# Designing a minibinder for a melon phloem protein

Our target is the PHLOEM PROTEIN 2-LIKE A1-like protein of Cucumis melo.

Target sequence: MAMFKEITWLEAHGKIRQHMLSSTLTYDVLFELLIKPYVTGFIKPTTFALTFPKAAKVVIKENLESRPRSIWFTIKVGEIKVEDKHDCDSDKEYEFSMYNHSEDRKSGLIFKGIHIRPKQPSYGSSS

Starting minibinder: EEEEEEEEEEKMKKQMRKLIKKNPSVKKAVARIIDYKDKKKGKKKKRKYELSLETNNGWSFWIRFPNSPKGKKAKFEFDFEDMLKSFESTLKLQ

Modelled complex:
Amino acid sequence: MAMFKEITWLEAHGKIRQHMLSSTLTYDVLFELLIKPYVTGFIKPTTFALTFPKAAKVVIKENLESRPRSIWFTIKVGEIKVEDKHDCDSDKEYEFSMYNHSEDRKSGLIFKGIHIRPKQPSYGSSS
Amino acid sequence: EEEEEEEEEEKMKKQMRKLIKKNPSVKKAVARIIDYKDKKKGKKKKRKYELSLETNNGWSFWIRFPNSPKGKKAKFEFDFEDMLKSFESTLKLQ
Repeated sequence: MAMFKEITWLEAHGKIRQHMLSSTLTYDVLFELLIKPYVTGFIKPTTFALTFPKAAKVVIKENLESRPRSIWFTIKVGEIKVEDKHDCDSDKEYEFSMYNHSEDRKSGLIFKGIHIRPKQPSYGSSS
Repeated sequence: EEEEEEEEEEKMKKQMRKLIKKNPSVKKAVARIIDYKDKKKGKKKKRKYELSLETNNGWSFWIRFPNSPKGKKAKFEFDFEDMLKSFESTLKLQ
């Protein structure tokens, strides 16, 4: 995890290569965060993005100062379903980004990591 | 001063080297100071810290953040083992 204290420009990114993902599953892409009670500098929204190999992009914005304090929470930025037309030799990548480029001094955010979790079927046996 | 920045960089590099030794799935882990030039506003150099890792099986991750404003040190704490465990746990759920 990363704890950001008194920084003005914030960026965190991750990538995963397509071959790590099963084509039979849909995955949730989640950022896991904690906001300290003394949080400051996140007045302007923080941007979360999921960038697909063909440059399509899902973007959400969150006001982190409005989130509950002192608990771990996740922000789902999107879902990945690997398409069968991608060949196995393609080095396609999915990129995940969290950023806030405002000049405000930022403190009180803990970033645990990015989770890529298989989406679980609900009530699959007795629907 | 630059000496303080070099000491911080060395501390981060030591943490990255320990990370590689403890985690065979990590192919590369780098801590460095990156010079950044603002080409629009002249020749003023800005420094950023970059922490990055790459796994053997296709994860890459990096964080960039500026050094402190004048008279103040950037304060950061990173636990890449915890982040790596989170990624590995996610992959094992498939």

Every structure and outcome here is a computed prediction, and none has been checked by experiment.

## 1. Gly71→Asn

Gly71→Asn is worth a look, because it is predicted to improve binding. The starting design has no reliable placement on the target, and the new asparagine, in a binder loop, makes no lasting contact. It may restrain a flexible loop, but the contacts don't explain the gain. This mutant becomes the current lead.

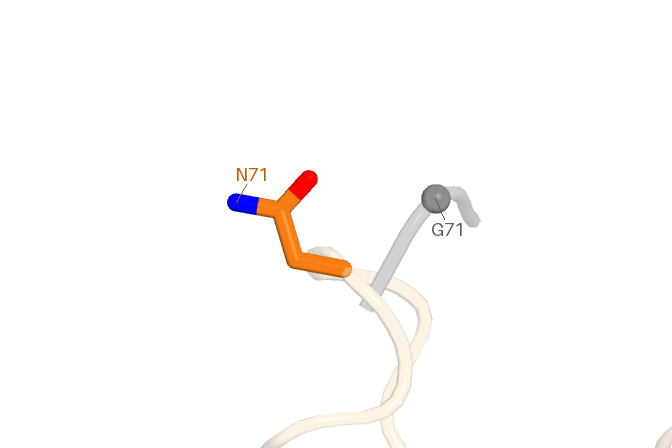
Gly71→Asn, with the old side chain gray and the new one orange; target residues, blue in these close-ups, are too distant to appear here. Only one of the repeated predictions is pictured each time, with dashes for its possible hydrogen bonds; the text goes by what most predictions agree on, which may be fewer bonds.

## 2. Arg64→Leu + Asp82→Asn

Introduced into this binder, Arg64→Leu + Asp82→Asn is a neutral change for predicted binding. In the binder's third strand, leucine gives up arginine's salt bridge to the target's Glu11 but keeps the backbone hydrogen bond and the packing. Position 82, in the second helix, only grazes the target either way. The salt bridge seems dispensable, and we keep the current lead.

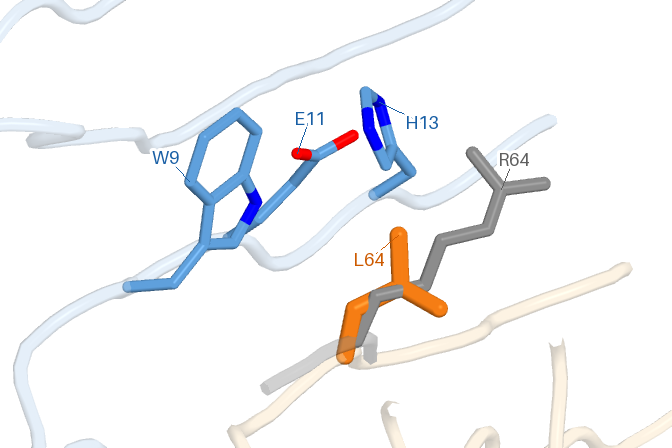
Arg64→Leu beside the target's Trp9, Glu11 and His13.

## 3. Val30→Gly + Asp79→Asn

The Val30→Gly + Asp79→Asn mutant, set against the current lead, is predicted to be a stronger binder. Position 30 has no steady contact before or after, and position 79, in the fourth strand, keeps its backbone bond to the target's Met1. Elsewhere, the binder's Asn71 now hydrogen-bonds to target Glu6, and its Phe87 settles against target Ile16 and Met20. The benefit looks indirect, and we can't assign it to either replacement. Both go forward.

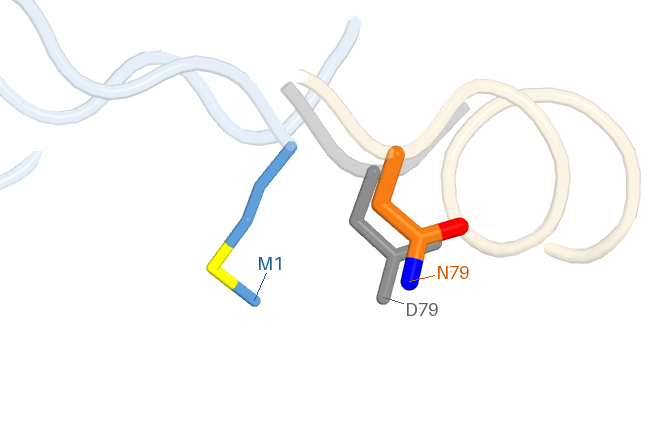
Asp79→Asn beside the target's Met1.

## 4. Lys75→Val + Phe76→Gly

With Lys75→Val + Phe76→Gly in place, the binder falls far short of the current lead in predicted binding. Lys75 had paired its backbone with the target's Lys5, while Phe76 rested on the target's Phe4. Now the complex cannot be modelled with confidence. Losing an aromatic contact and putting flexible glycine in the fourth strand could both contribute. We drop the pair.

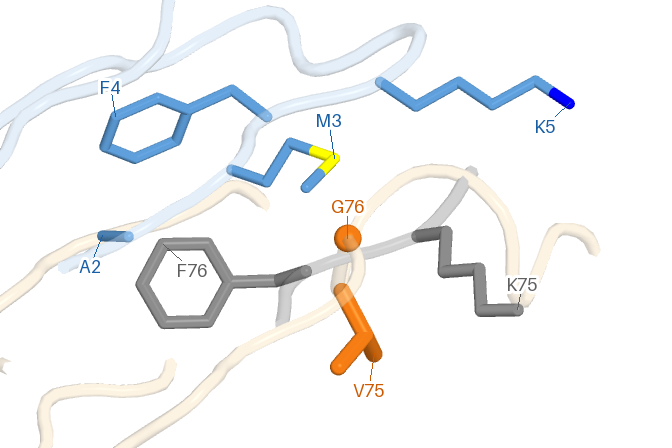
Lys75→Val + Phe76→Gly, laid onto the earlier pose, near target Ala2, Met3, Phe4 and Lys5.

## 5. Lys75→Trp + Met83→Tyr

Scoring of Lys75→Trp + Met83→Tyr places its predicted binding below the current lead's. Tryptophan loses the backbone bond to the target's Lys5 and merely brushes Lys5 and Ile7. In the helix, methionine lay against target Met1, Phe111 and Gly113, whereas tyrosine meets Lys112 and Gly113. Weaker strand pairing or the lost hydrophobic contacts could be responsible, and neither replacement stays.

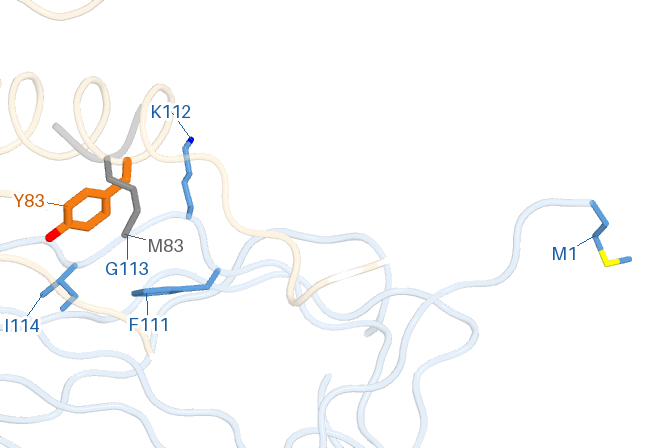
Met83→Tyr near the target's Met1, Phe111, Lys112 and Gly113.

## 6. Lys75→Gly

Lys75→Gly deserves a look, because it is predicted to impair binding severely. Where lysine held a backbone bond to the target's Lys5, this single replacement leaves no dependable pose at all. Glycine can make that bond in principle, so the trouble may be a floppier strand. We keep lysine.

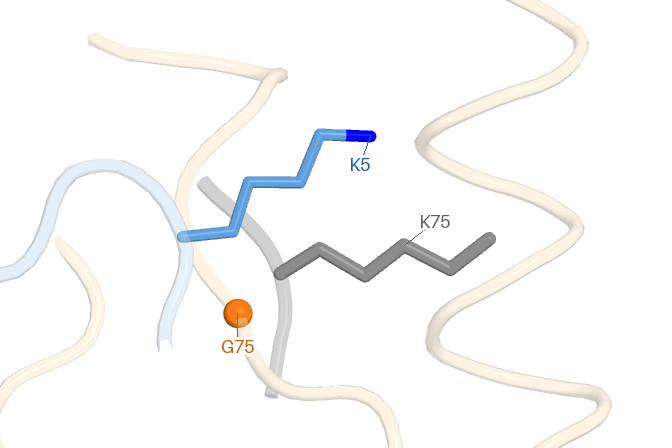
Lys75→Gly beside the target's Lys5.

## 7. Ser60→Leu + Phe61→Ala

Introduced into this binder, Ser60→Leu + Phe61→Ala is a major setback for predicted binding. In the third strand, Ser60 had backbone-bonded to the target's Lys15, and Phe61 had covered target Ala12, His13 and Phe111. The mutant finds no convincing pose. Added bulk at one position or lost bulk at the next might be the cause, and we discard both.

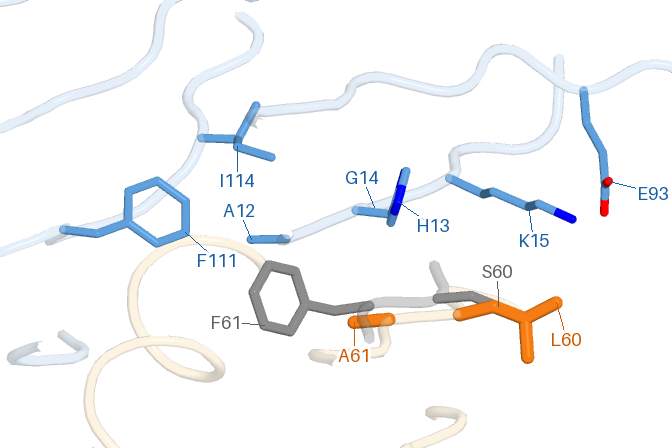
Ser60→Leu + Phe61→Ala near the target's Ala12, His13, Lys15 and Phe111.

## 8. Glu54→Pro + Pro66→Arg

The Glu54→Pro + Pro66→Arg mutant is expected to bind more weakly than the current lead. Pro66 leaned on target Ile7, Thr8 and Trp9; arginine adds backbone bonds to Thr8 and Trp9 and a salt bridge to target Glu103. That looks helpful locally. But position 54 loses its faint contact with target Arg17, and proline may distort the binder's second strand there. The pair is set aside.

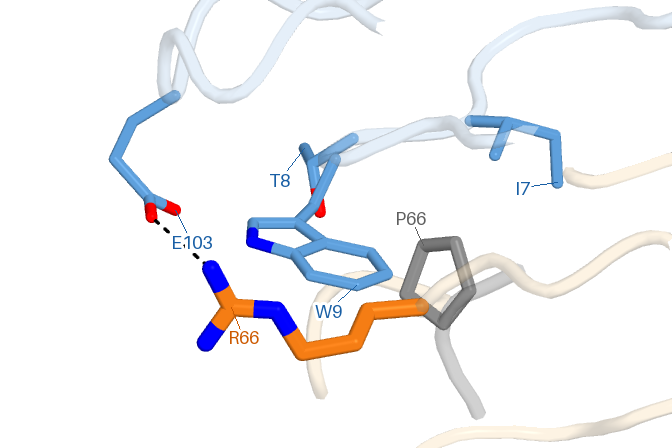
Pro66→Arg near the target's Ile7, Thr8, Trp9 and Glu103.

## 9. Arg64→Lys + Pro66→Arg

With Arg64→Lys + Pro66→Arg in place, the binder far outperforms the current lead in predicted binding. Lys64 keeps only the backbone bond to the target's Glu11. Arg66 pairs with target Thr8 and Trp9 and lies against both, while the binder's Ile63 and Phe65 gain contact with target Leu10.

Unlike proline, arginine has a backbone NH to donate, which plausibly extends the strand pairing. This casts suspicion on Pro54 in the previous mutant, although neither experiment in the model tests Arg66 alone. Both replacements join the current lead.

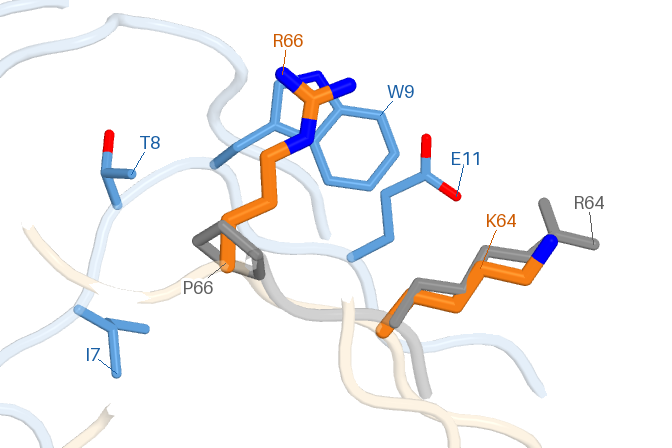
Arg64→Lys + Pro66→Arg near the target's Ile7, Thr8, Trp9 and Glu11.

## 10. Ser68→Glu + Thr90→Ser

Scoring of Ser68→Glu + Thr90→Ser puts it about level with the current lead for predicted binding. In the loop, glutamate trades packing against target Glu6 and Arg105 for a salt bridge to Arg105. In the helix, serine keeps the hydrogen bond to target Ile116's backbone, but rests against His115 in place of Tyr27, Ile116 and Pro118. Gains and losses may cancel, and the current lead stands.

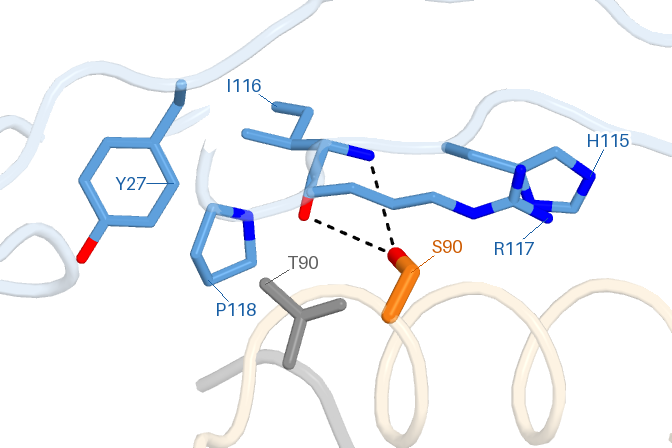
Thr90→Ser near the target's Tyr27, His115, Ile116 and Pro118.

## 11. Phe78→Tyr

Phe78→Tyr is worth examining, because it is predicted to weaken binding. Phenylalanine, in the fourth strand, sits against the target's Ala2; tyrosine leaves it and only skims Met1. The binder's Ile63 also loses target Leu10. The added hydroxyl probably suits this nonpolar spot poorly, so we keep phenylalanine.

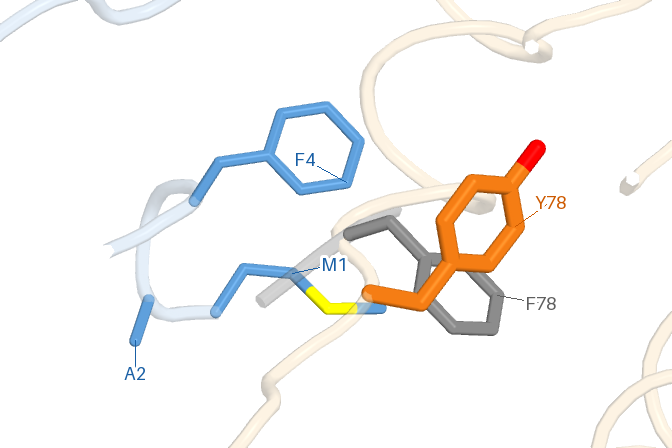
Phe78→Tyr near the target's Met1, Ala2 and Phe4.

## 12. Asn57→Val + Lys64→Arg

Introduced into this binder, Asn57→Val + Lys64→Arg is a large setback for predicted binding. Loop position 57 exchanges packing against target Met20 for a hydrogen bond involving the backbone at target His19. Arg64 regains the salt bridge to target Glu11, yet the binder's Ile63 and Phe65 lose target Leu10 and Phe4, respectively. Those hydrophobic contacts may matter more than the charge pair, though we can't say which replacement disturbs them. Neither is kept.

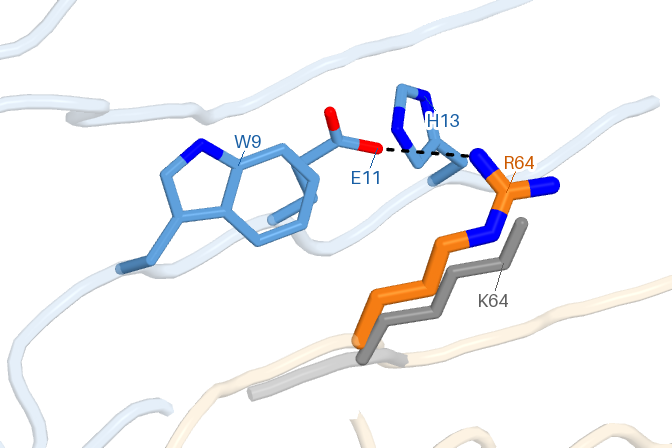
Lys64→Arg beside the target's Trp9, Glu11 and His13.

## 13. Asn67→Tyr

The Asn67→Tyr mutant, set against the current lead, is a weaker binder in the model. This loop position goes from grazing the target's Thr8 to grazing Lys5 and Glu6. Meanwhile, the binder's Asn71 and Lys75 lose hydrogen bonds to that same Glu6. The large ring may unsettle the loop without adding a firm contact, so asparagine stays.

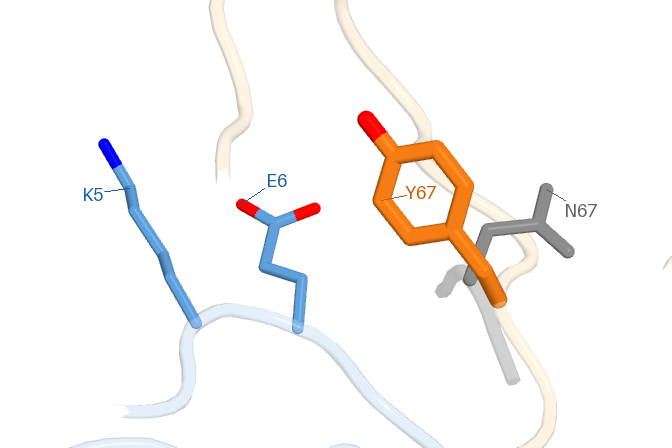
Asn67→Tyr near the target's Lys5 and Glu6.

## 14. Phe65→Leu + Leu91→Ile

With Phe65→Leu + Leu91→Ile in place, the binder is predicted to underperform the current lead. Both positions keep their target partners: Phe4, Ile7 and Leu10 for 65, and Met20 for 91. However, the binder's Ile63 slips off Phe4 and Leu10. Perhaps leucine fills this patch less well, or isoleucine suits the helix less. We drop both.

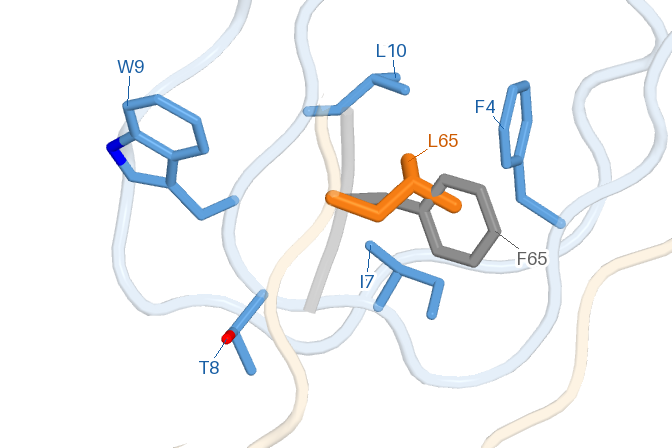
Phe65→Leu near the target's Phe4, Ile7 and Leu10.

## 15. Lys75→Gly

Scoring of Lys75→Gly, this time in the updated binder, places its predicted binding below the current lead's. Lysine here pairs with and lies against target Lys5 and Glu6, and forms a salt bridge to Glu6. Glycine retains just the backbone bond to Lys5. The pose survives this time, perhaps because the rest of the interface is firmer, but we again keep lysine.

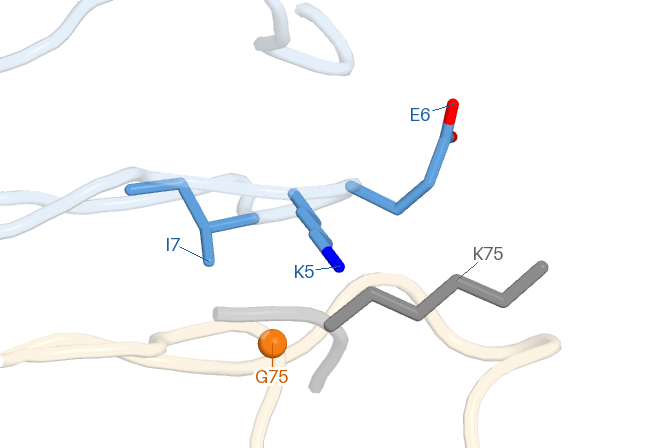
Lys75→Gly near the target's Lys5, Glu6 and Ile7.

## 16. Phe61→Thr

Phe61→Thr merits a look, because it leaves predicted binding about where it was. The ring's contacts with target Phe111 and Ile114 give way to a hydrogen bond to the backbone of target His13. Threonine is comfortable in strands, and that bond may compensate. So the ring isn't essential in this background, though the current lead remains unchanged.

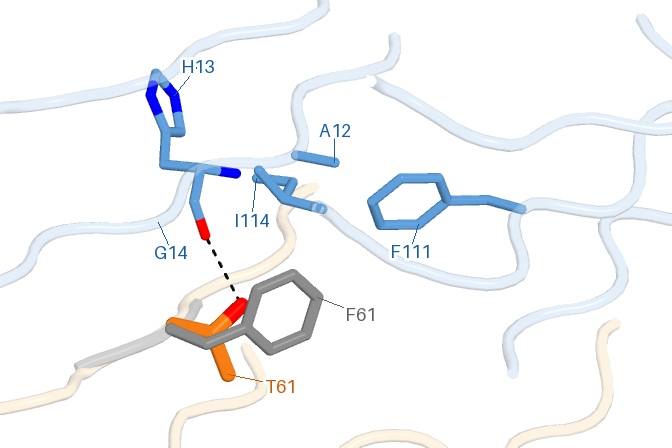
Phe61→Thr near the target's His13, Phe111 and Ile114.

## 17. Arg66→His + Glu77→Ser

Introduced into this binder, Arg66→His + Glu77→Ser is a setback for predicted binding. Histidine preserves the backbone pairing with target Thr8 and Trp9 but no longer packs against Thr8. Serine keeps the backbone bond to target Met3 and loses the salt bridge to target Lys5. With pairing intact at both positions, the side chains seem to matter too. We carry neither forward.

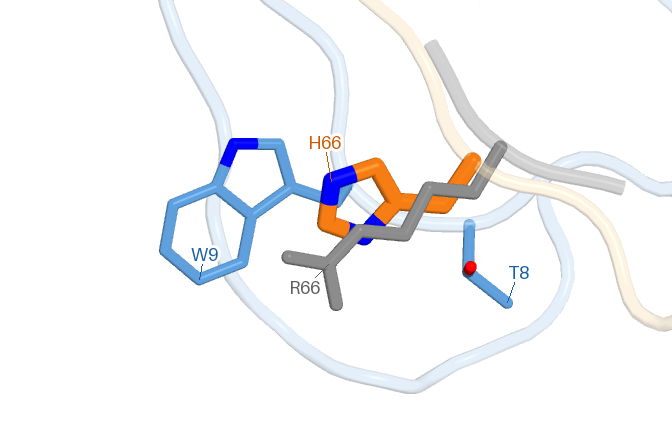
Arg66→His beside the target's Thr8 and Trp9.

## 18. Ile63→Arg

The Ile63→Arg mutant, set against the current lead, is predicted to be a far weaker binder. Isoleucine nestles among the target's Phe4, Leu10 and Ala12, and with arginine no trustworthy pose remains. Burying a long, charged side chain in that hydrophobic patch is probably too costly. Isoleucine stays.

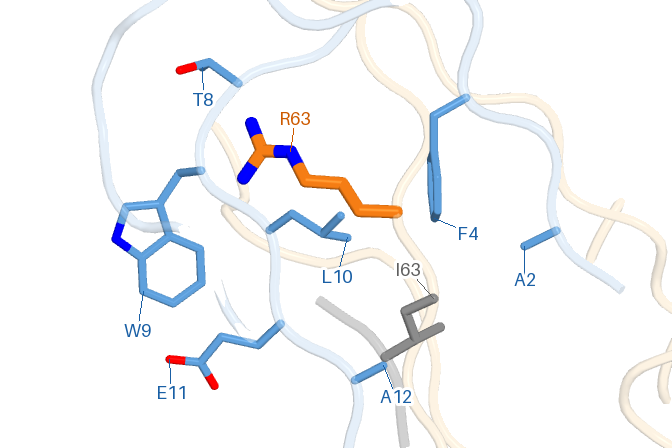
Ile63→Arg, laid onto the earlier pose, near target Phe4, Leu10 and Ala12.

## What this target wants

Our best design is mutant 9, carrying Val30→Gly + Arg64→Lys + Pro66→Arg + Gly71→Asn + Asp79→Asn. It has a confidently modelled interface and is predicted to bind far better than the start.

Final sequence: EEEEEEEEEEKMKKQMRKLIKKNPSVKKAGARIIDYKDKKKGKKKKRKYELSLETNNGWSFWIKFRNSPKNKKAKFEFNFEDMLKSFESTLKLQ

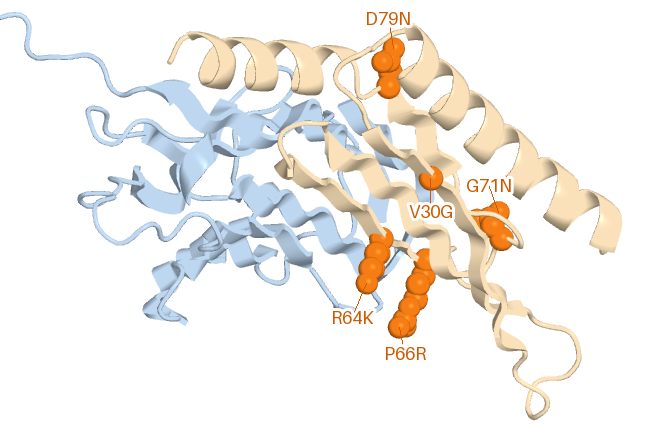
The final complex, with the target pale blue, the binder pale orange and side chains that differ from the start as orange spheres.

The predictions favor a binder that pairs backbones with the target along two strands: binder positions 60 to 66 against the target's Thr8 to Lys15, and 75 to 79 against its Met1 to Glu6. Arginine at 66 is favored when accompanied by lysine at 64.

They also favor hydrophobic cover for the target's Ala2, Phe4, Ile7, Leu10 and Ala12, supplied by the binder's Ile63, Phe65, Phe76 and Phe78. Beside these, binder Lys75 and Glu77 complement target Glu6 and Lys5. The binder's Trp59, Phe87 and Leu91 cover target Ile16, Ile116 and Met20, while position 90 offers a hydroxyl to Ile116's backbone. Position 61 accepts phenylalanine or threonine.

What the predictions warn against is charge at 63, a hydroxyl on the ring at 78, tyrosine at 67 and glycine at 75, and, less certainly, proline within the strands. A new salt bridge is no guarantee of progress: the modelled interface appears to depend more on continuous strand pairing and a snug hydrophobic fit.